# Side-chain replacements in a nanobody directed at a Caulobacter DUF11 protein

The target was a DUF11 domain-containing protein from an unclassified Caulobacter.

Target sequence: MGLVIGAPFGWLAKPPPKIIKPTTVRAAVGLPVEVSRGFPQGEEIIFTVRVRNKTPRVFASVEASCAFVDVTGAVLGSGSQSWSAVGLDQTVVGTIRAPALLGTTKAECQARGE

Starting nanobody, numbered sequentially rather than by an antibody scheme: QVQLQESGGGLVQAGGSLRLSCAASGSISSNYAMGWYRQAPGKQRELVAAISSGGRIYYANSVKGRFTISRDNAANTVYLQMNSLKPEDTAVYYCNVVERVGPGTYDFYWGQGTQVTVSS

Structure prediction before any mutation:
Amino acid sequence: MGLVIGAPFGWLAKPPPKIIKPTTVRAAVGLPVEVSRGFPQGEEIIFTVRVRNKTPRVFASVEASCAFVDVTGAVLGSGSQSWSAVGLDQTVVGTIRAPALLGTTKAECQARGE
Amino acid sequence: QVQLQESGGGLVQAGGSLRLSCAASGSISSNYAMGWYRQAPGKQRELVAAISSGGRIYYANSVKGRFTISRDNAANTVYLQMNSLKPEDTAVYYCNVVERVGPGTYDFYWGQGTQVTVSS
Repeated sequence: MGLVIGAPFGWLAKPPPKIIKPTTVRAAVGLPVEVSRGFPQGEEIIFTVRVRNKTPRVFASVEASCAFVDVTGAVLGSGSQSWSAVGLDQTVVGTIRAPALLGTTKAECQARGE
Repeated sequence: QVQLQESGGGLVQAGGSLRLSCAASGSISSNYAMGWYRQAPGKQRELVAAISSGGRIYYANSVKGRFTISRDNAANTVYLQMNSLKPEDTAVYYCNVVERVGPGTYDFYWGQGTQVTVSS
């Protein structure tokens, strides 16, 4: 696989199979996340997300999860972005896309590392 | 803690139909959105259909007129009826719940995914 930082779910941490009930368990840790305002582009609203690992841990994976909300605060849906092998002081950047017709006016995001 | 149980995926010929179900169990407030996402190999996960916390329904343009989302609020279950299936609908389909638990704060739950394969 070519170097794909921030690859989506479905092939690395994912269907793998498995539920590894693991021989080693690492507790998930909340990480600060920054999210841009939405930028309309065609039929989408684009959000940039940025997560910096300021902890002493190296994370096997980091995931940013964003709720899409409208002007009233109603939750419309979500999007996520993930990255693998995030080291100390590393910053990872990605995008989250919401359909424009969903009515999204902002994204509110949370991140965690494992 | 919420647990999601998906069912209904499988192999079907083009033009066929499948119905996906996703049941949420555990403690969940009434302030949540539920929906279906899909991811084909090598592509980003995309939102297919959703029901907002306010009850508004969304469909991606690629599935409008063919897919129908519905929700049974009493059972906290969402369904996706998929008709007139095409090979390009082949993907792993994921159920998602987003629950607002505070100002700017959400719990995100994903199902394990169910494979839908549409053959020519």

Nothing was tested at the bench, and all structures and binding effects described here are computed predictions.

## The binder's CDR2 and CDR3 loops

According to the prediction, the first mutant, S53→E with R100→S, bound far worse than the starting design. In a shifted pose, binder E53 kept the serine's hydrogen bonds to the backbone of target V75 and also lay against A74. Binder R100 had bonded to the backbone of target G73, whereas the much shorter serine only grazed V75. That loss may have mattered, as may the new negative charge, and neither replacement was kept.

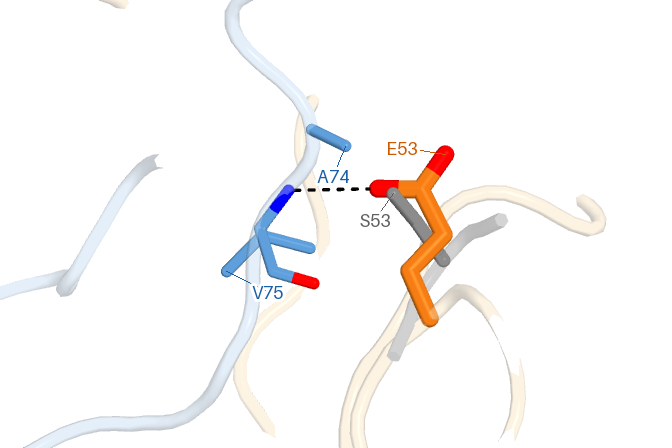
S53→E beside target A74 and V75, with the old side chain gray, the new one orange and target residues blue. The close-ups each come from a single predicted structure, whose polar contacts are dashed; the text counts only contacts that most of the models share.

In silico, R56→Q with Y106→F lowered affinity relative to the starting design. Binder position 56 touched the target only lightly with either residue. Phenylalanine at 106 preserved the tyrosine's packing against target A67, V69, V75 and E108, but the pose moved and the hydrogen bonds to E108 and Q110 disappeared. The missing hydroxyl was a plausible cause.

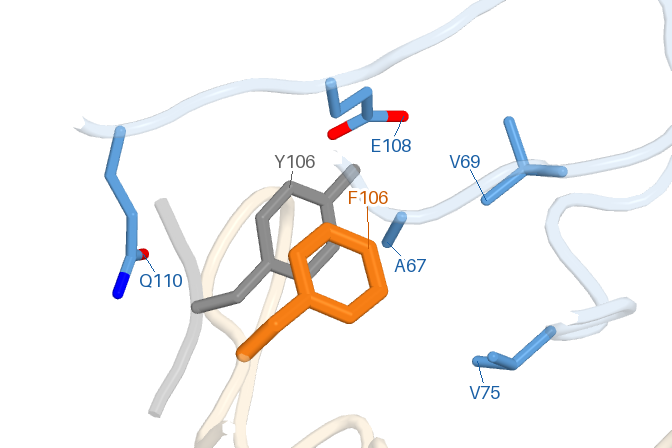
Y106→F with target A67, V69, V75, E108 and Q110.

The model estimated that F108→H alone diminished binding. The binder's phenylalanine had covered target S65, C66, A67 and S78. Histidine no longer reached S78, and binder Y106 lost its bond to target E108. A smaller, more polar ring apparently fitted this patch less well, and the starting design remained the best so far.

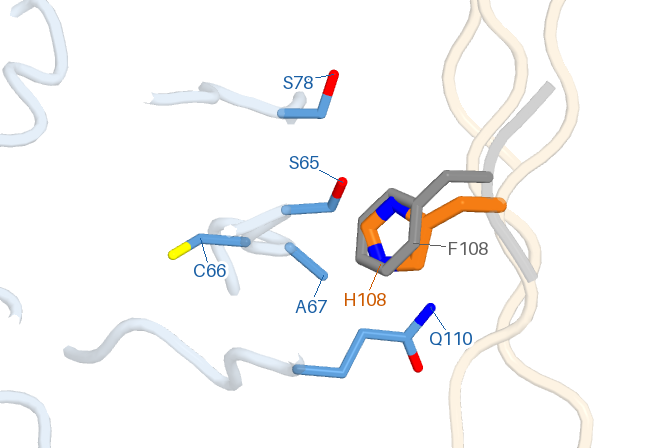
F108→H with target S65, C66, A67 and S78.

## The target's V75 to S78 segment and its neighbours

For R56→N with N96→Y, the model returned improved binding, and this mutant became the best design so far. Binder residue 96 exchanged a hydrogen bond to target S78 for packing against G77, where the absence of a side chain can admit a ring. Binder residue 56 stayed peripheral, brushing target L76 instead of L102 and G103. As the pose adjusted, binder N31 settled against target V75, while S52 lost its packing on L76 and S53 its bonds to V75. These mixed changes did not show which replacement helped.

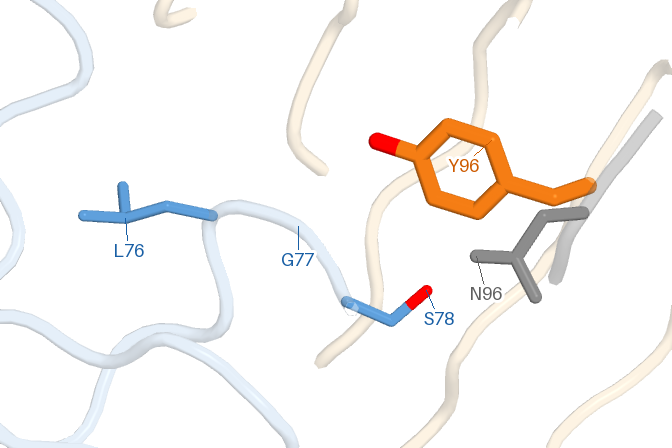
N96→Y with target L76, G77 and S78.

Y96→I with Y106→H was expected to bind far more weakly than this new best design. The mutant could not be placed reliably on the target, so its contacts were unknown. It removed both the binder ring lying on target G77 and the tyrosine bonded to target E108, and either loss could have contributed.

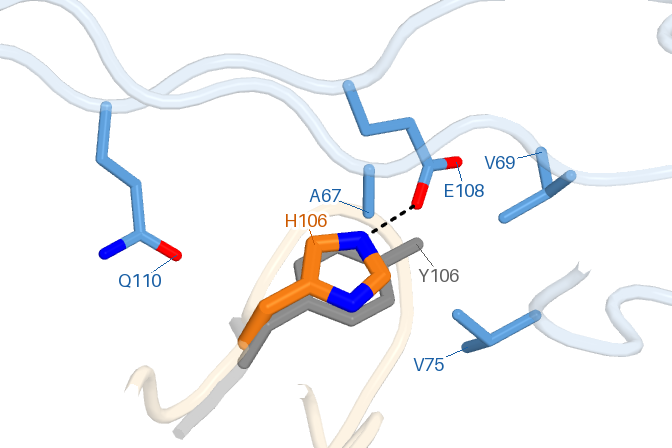
Y106→H with target A67, V69, V75, E108 and Q110.

The prediction also put N31→F with Y106→I far below the best design so far. Binder N31 had been hydrogen-bonding to the backbone of target G73 and V75, which a phenylalanine side chain cannot do, and isoleucine offered neither the ring nor the hydroxyl of Y106. No dependable pose emerged to distinguish these effects.

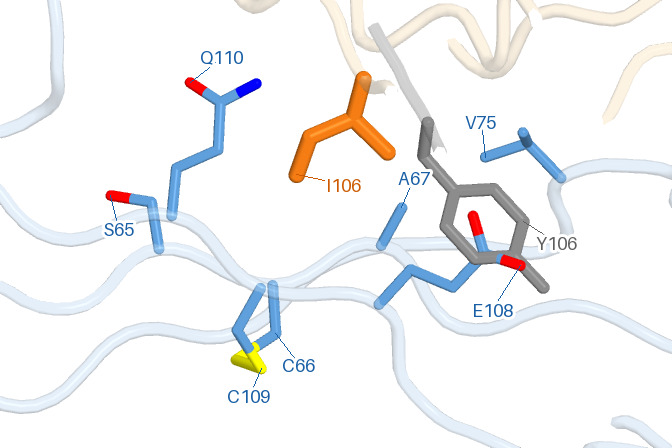
Y106→I with target A67, V75, E108 and Q110.

In silico, A33→I with G104→R sharply reduced affinity. Binder A33 had fitted against target V75 and L76, and G104 had only skimmed target E108 and Q110. Enlarging these small residues may have crowded the interface or restricted CDR3, although the modelled arrangement was too uncertain to say.

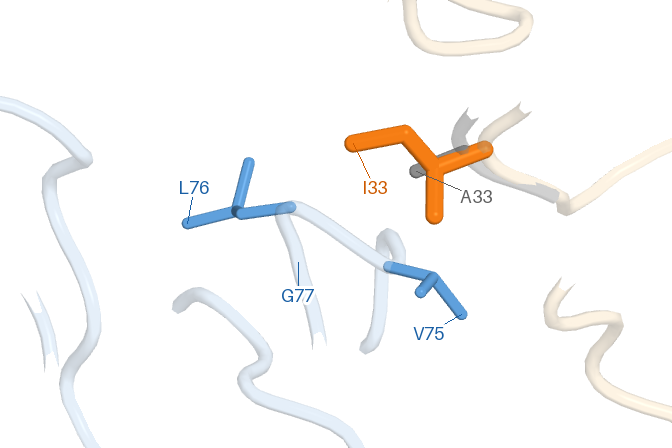
A33→I with target V75, L76 and G77.

The model estimated that S52→N boosted binding, and it was carried forward alongside N56 and Y96. The binder's serine had made only glancing contact with target V75, whereas asparagine formed a hydrogen bond to that residue's backbone. As this was the only replacement, the gain belonged to it, probably because the longer amide reached a polar group that serine could not.

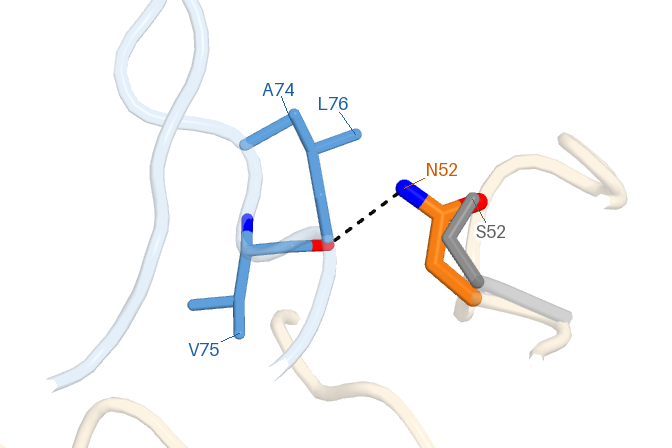
S52→N with target A74, V75 and L76.

The computed result for Y32→M with V98→L was severely impaired binding. Binder Y32 had scarcely met target V75, but V98 had nestled among target A67, V75, G77 and S78. Leucine may have been too long for that space, or Y32 may have supported CDR1. Without a credible pose, the question stayed open.

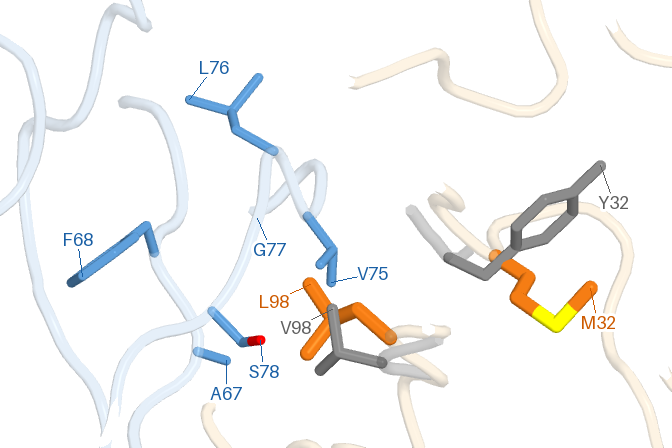
V98→L and Y32→M laid onto the earlier design's pose, with target A67, V75, G77 and S78.

Y96→N with V98→S was expected to strengthen binding, and it became the best design so far, retaining N52 and N56. Binder position 96, back to its original asparagine, left target G77 and only brushed S78. Serine at 98 gave up the valine's packing but hydrogen-bonded to target S78, while binder L47 lost its packing on target P99. A small polar residue may have suited position 98, although the simultaneous reversion prevented assigning it the credit.

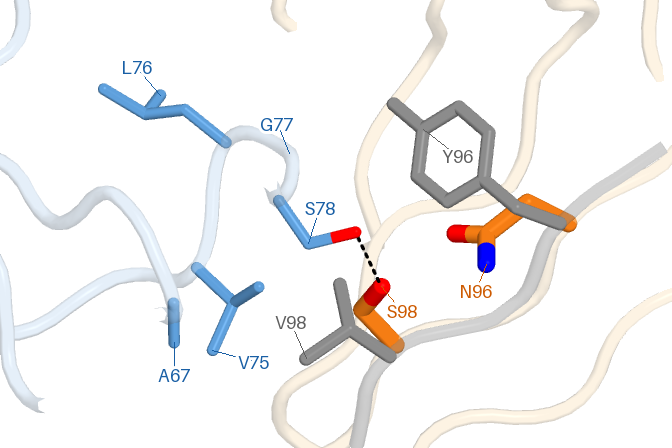
V98→S and Y96→N with target A67, V75, G77 and S78.

## The binder's aromatic positions and adjoining loops

According to the prediction, Y106→I on its own bound far worse than the best design so far. The pose shifted, and isoleucine abandoned the tyrosine's site to lie against target V35 and F47, with a main-chain hydrogen bond to target A107. Binder L47 and Y58 also lost contact with target L102 and L101, respectively. This isolated replacement suggested that Y106 helped hold the whole nanobody in register.

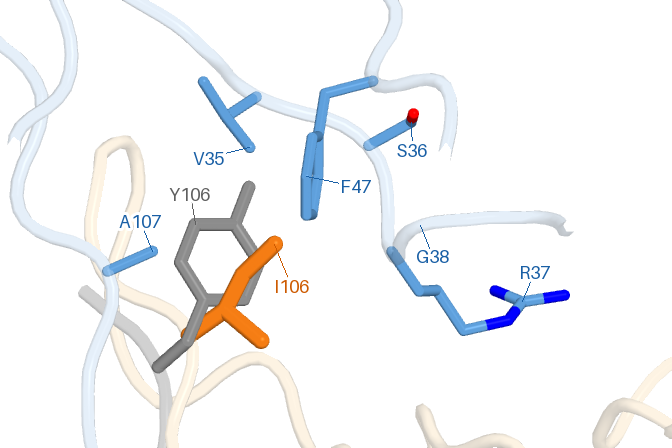
Y106→I with target V35, F47 and A107, the old binder laid onto the new pose.

In silico, Y58→F with F108→R lowered affinity greatly. The nanobody adopted a different pose, in which residue 58 left target P99, L101 and L102 for V71. Binder R108 packed against and bonded to target T72, away from the S65 to A67 strand. A flexible, charged side chain was presumably a poor substitute for the ring there, though the hydroxyl lost at 58 may also have counted.

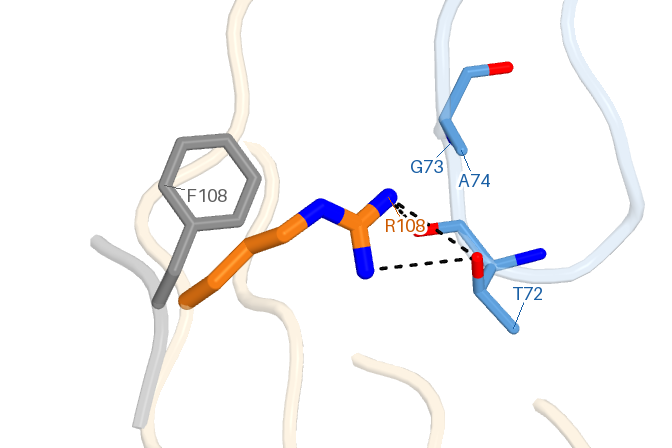
F108→R with target T72, G73 and A74, the old binder laid onto the new pose.

The model estimated that Y106→F with F108→D greatly diminished binding, and it found no trustworthy pose. The binder lost the hydroxyl suited to target E108 and gained a short carboxylate where a ring had covered target C66 and A67. Burying that charge would probably have been costly.

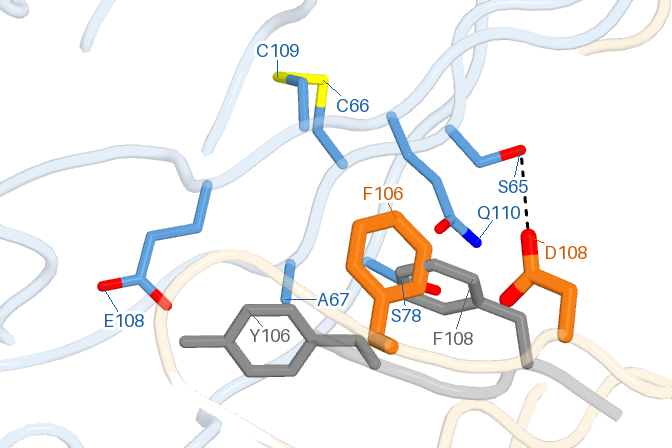
Y106→F and F108→D with target S65, C66, A67, S78 and E108.

For Y58→V with Y106→I, the model returned heavily impaired binding. Binder V58 still touched target P99 and L102 but missed L101. I106 retained packing on target A67 and E108, without the contacts to V69 and V75 or the hydrogen bonds. In the shifted pose, binder A33 and L47 also parted from target L76 and L102, respectively. The shorter, branched side chains seemed unable to span the surfaces that the tyrosines had covered.

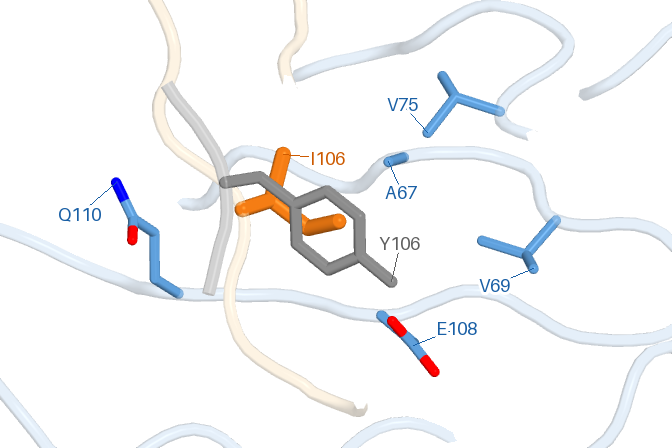
Y106→I with target A67, V69, V75, E108 and Q110.

N31→Y with Y106→S was expected to weaken binding greatly. It removed the binder amide that had bonded to the backbone of target G73 and V75. Serine kept a hydroxyl at 106, but probably lacked the reach to bring it to target E108. These remained inferences, since the mutant's placement was unresolved.

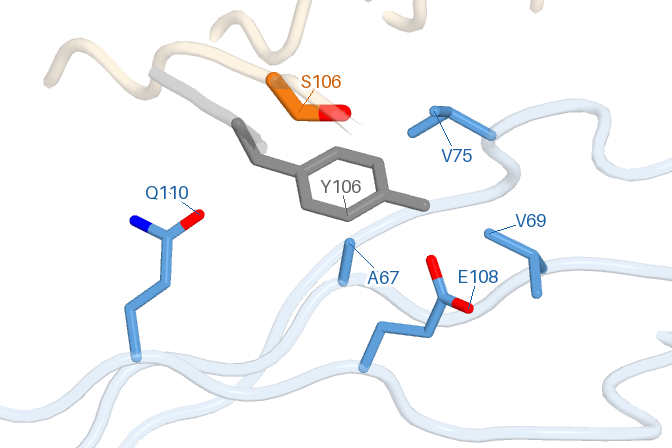
Y106→S laid onto the earlier design's pose, with target A67, V69, V75, E108 and Q110.

According to the prediction, N52→D with Y106→R bound far worse than the best design so far, again without a reliable pose. Aspartate lacks the amide hydrogens with which binder N52 may have bonded to the backbone of target V75. Arginine could in principle pair with target E108, but would be unlikely to reproduce the ring's fit against A67, V69 and V75.

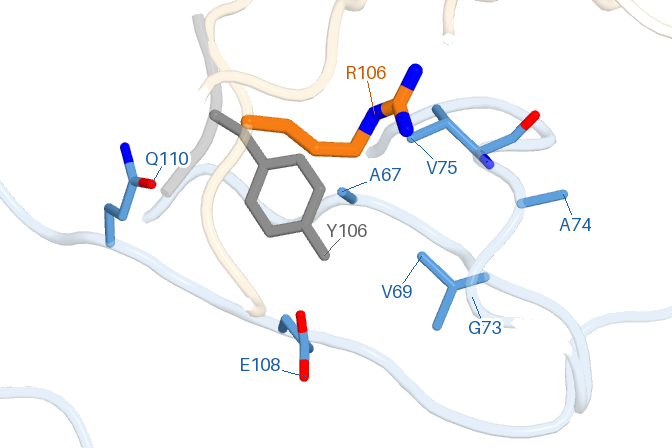
Y106→R laid onto the earlier design's pose, with target A67, V69, V75 and E108.

In silico, N52→L with Y106→E also caused a large fall in affinity. Leucine could not supply the side-chain bond from binder position 52 to target V75, and glutamate at 106 risked repulsion from target E108. The model could not settle on a complex in which to check either explanation.

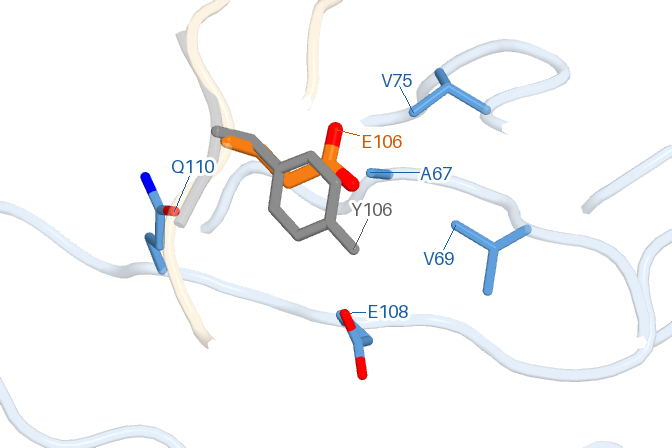
Y106→E laid onto the earlier design's pose, with target A67, V69, V75 and E108.

## The interface as a whole

The best design overall differed from the start by S52→N, R56→N and V98→S. It was predicted to bind far better than the starting nanobody, with a confidently modelled interface.

Its sequence was: QVQLQESGGGLVQAGGSLRLSCAASGSISSNYAMGWYRQAPGKQRELVAAINSGGNIYYANSVKGRFTISRDNAANTVYLQMNSLKPEDTAVYYCNVSERVGPGTYDFYWGQGTQVTVSS

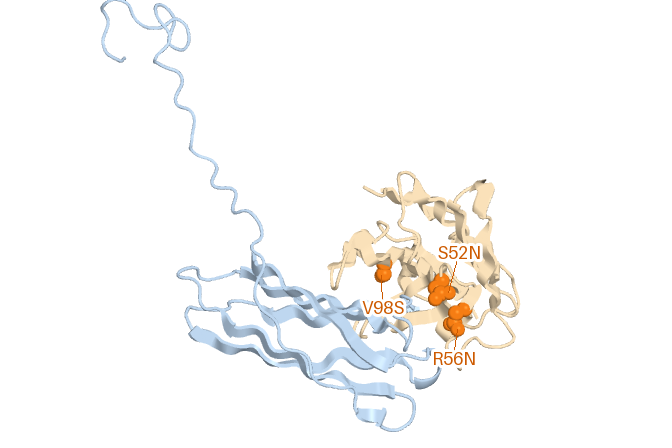
The whole final complex, with the target pale blue, the binder pale orange and side chains that differ from the start as orange spheres.

The predictions favored aromatic residues at the core of the binder's interface. Tyrosine at 106 combined packing on target A67, V69 and V75 with hydrogen bonds to E108 and Q110, and every mutant that replaced it fared worse. Phenylalanine at 108 covered target S65 to A67 and S78. Binder Y58 and L47 lay against the target's hydrophobic patch around P99, L101 and L102, though neither was tested alone.

Around this core, the predictions favored small or neutral polar side chains: binder N31 and N52 for the target backbone at G73 and V75, A33 against V75 and L76, and S98, alongside framework Y37, for bonds to S78. Of these, only N52 was shown individually to improve predicted binding. The model argued against replacing Y106 or making position 108 polar or charged. Less certainly, because the replacements came in pairs, it disfavored added bulk at binder positions 31, 33 and 98 and acidic residues at 52 and 53.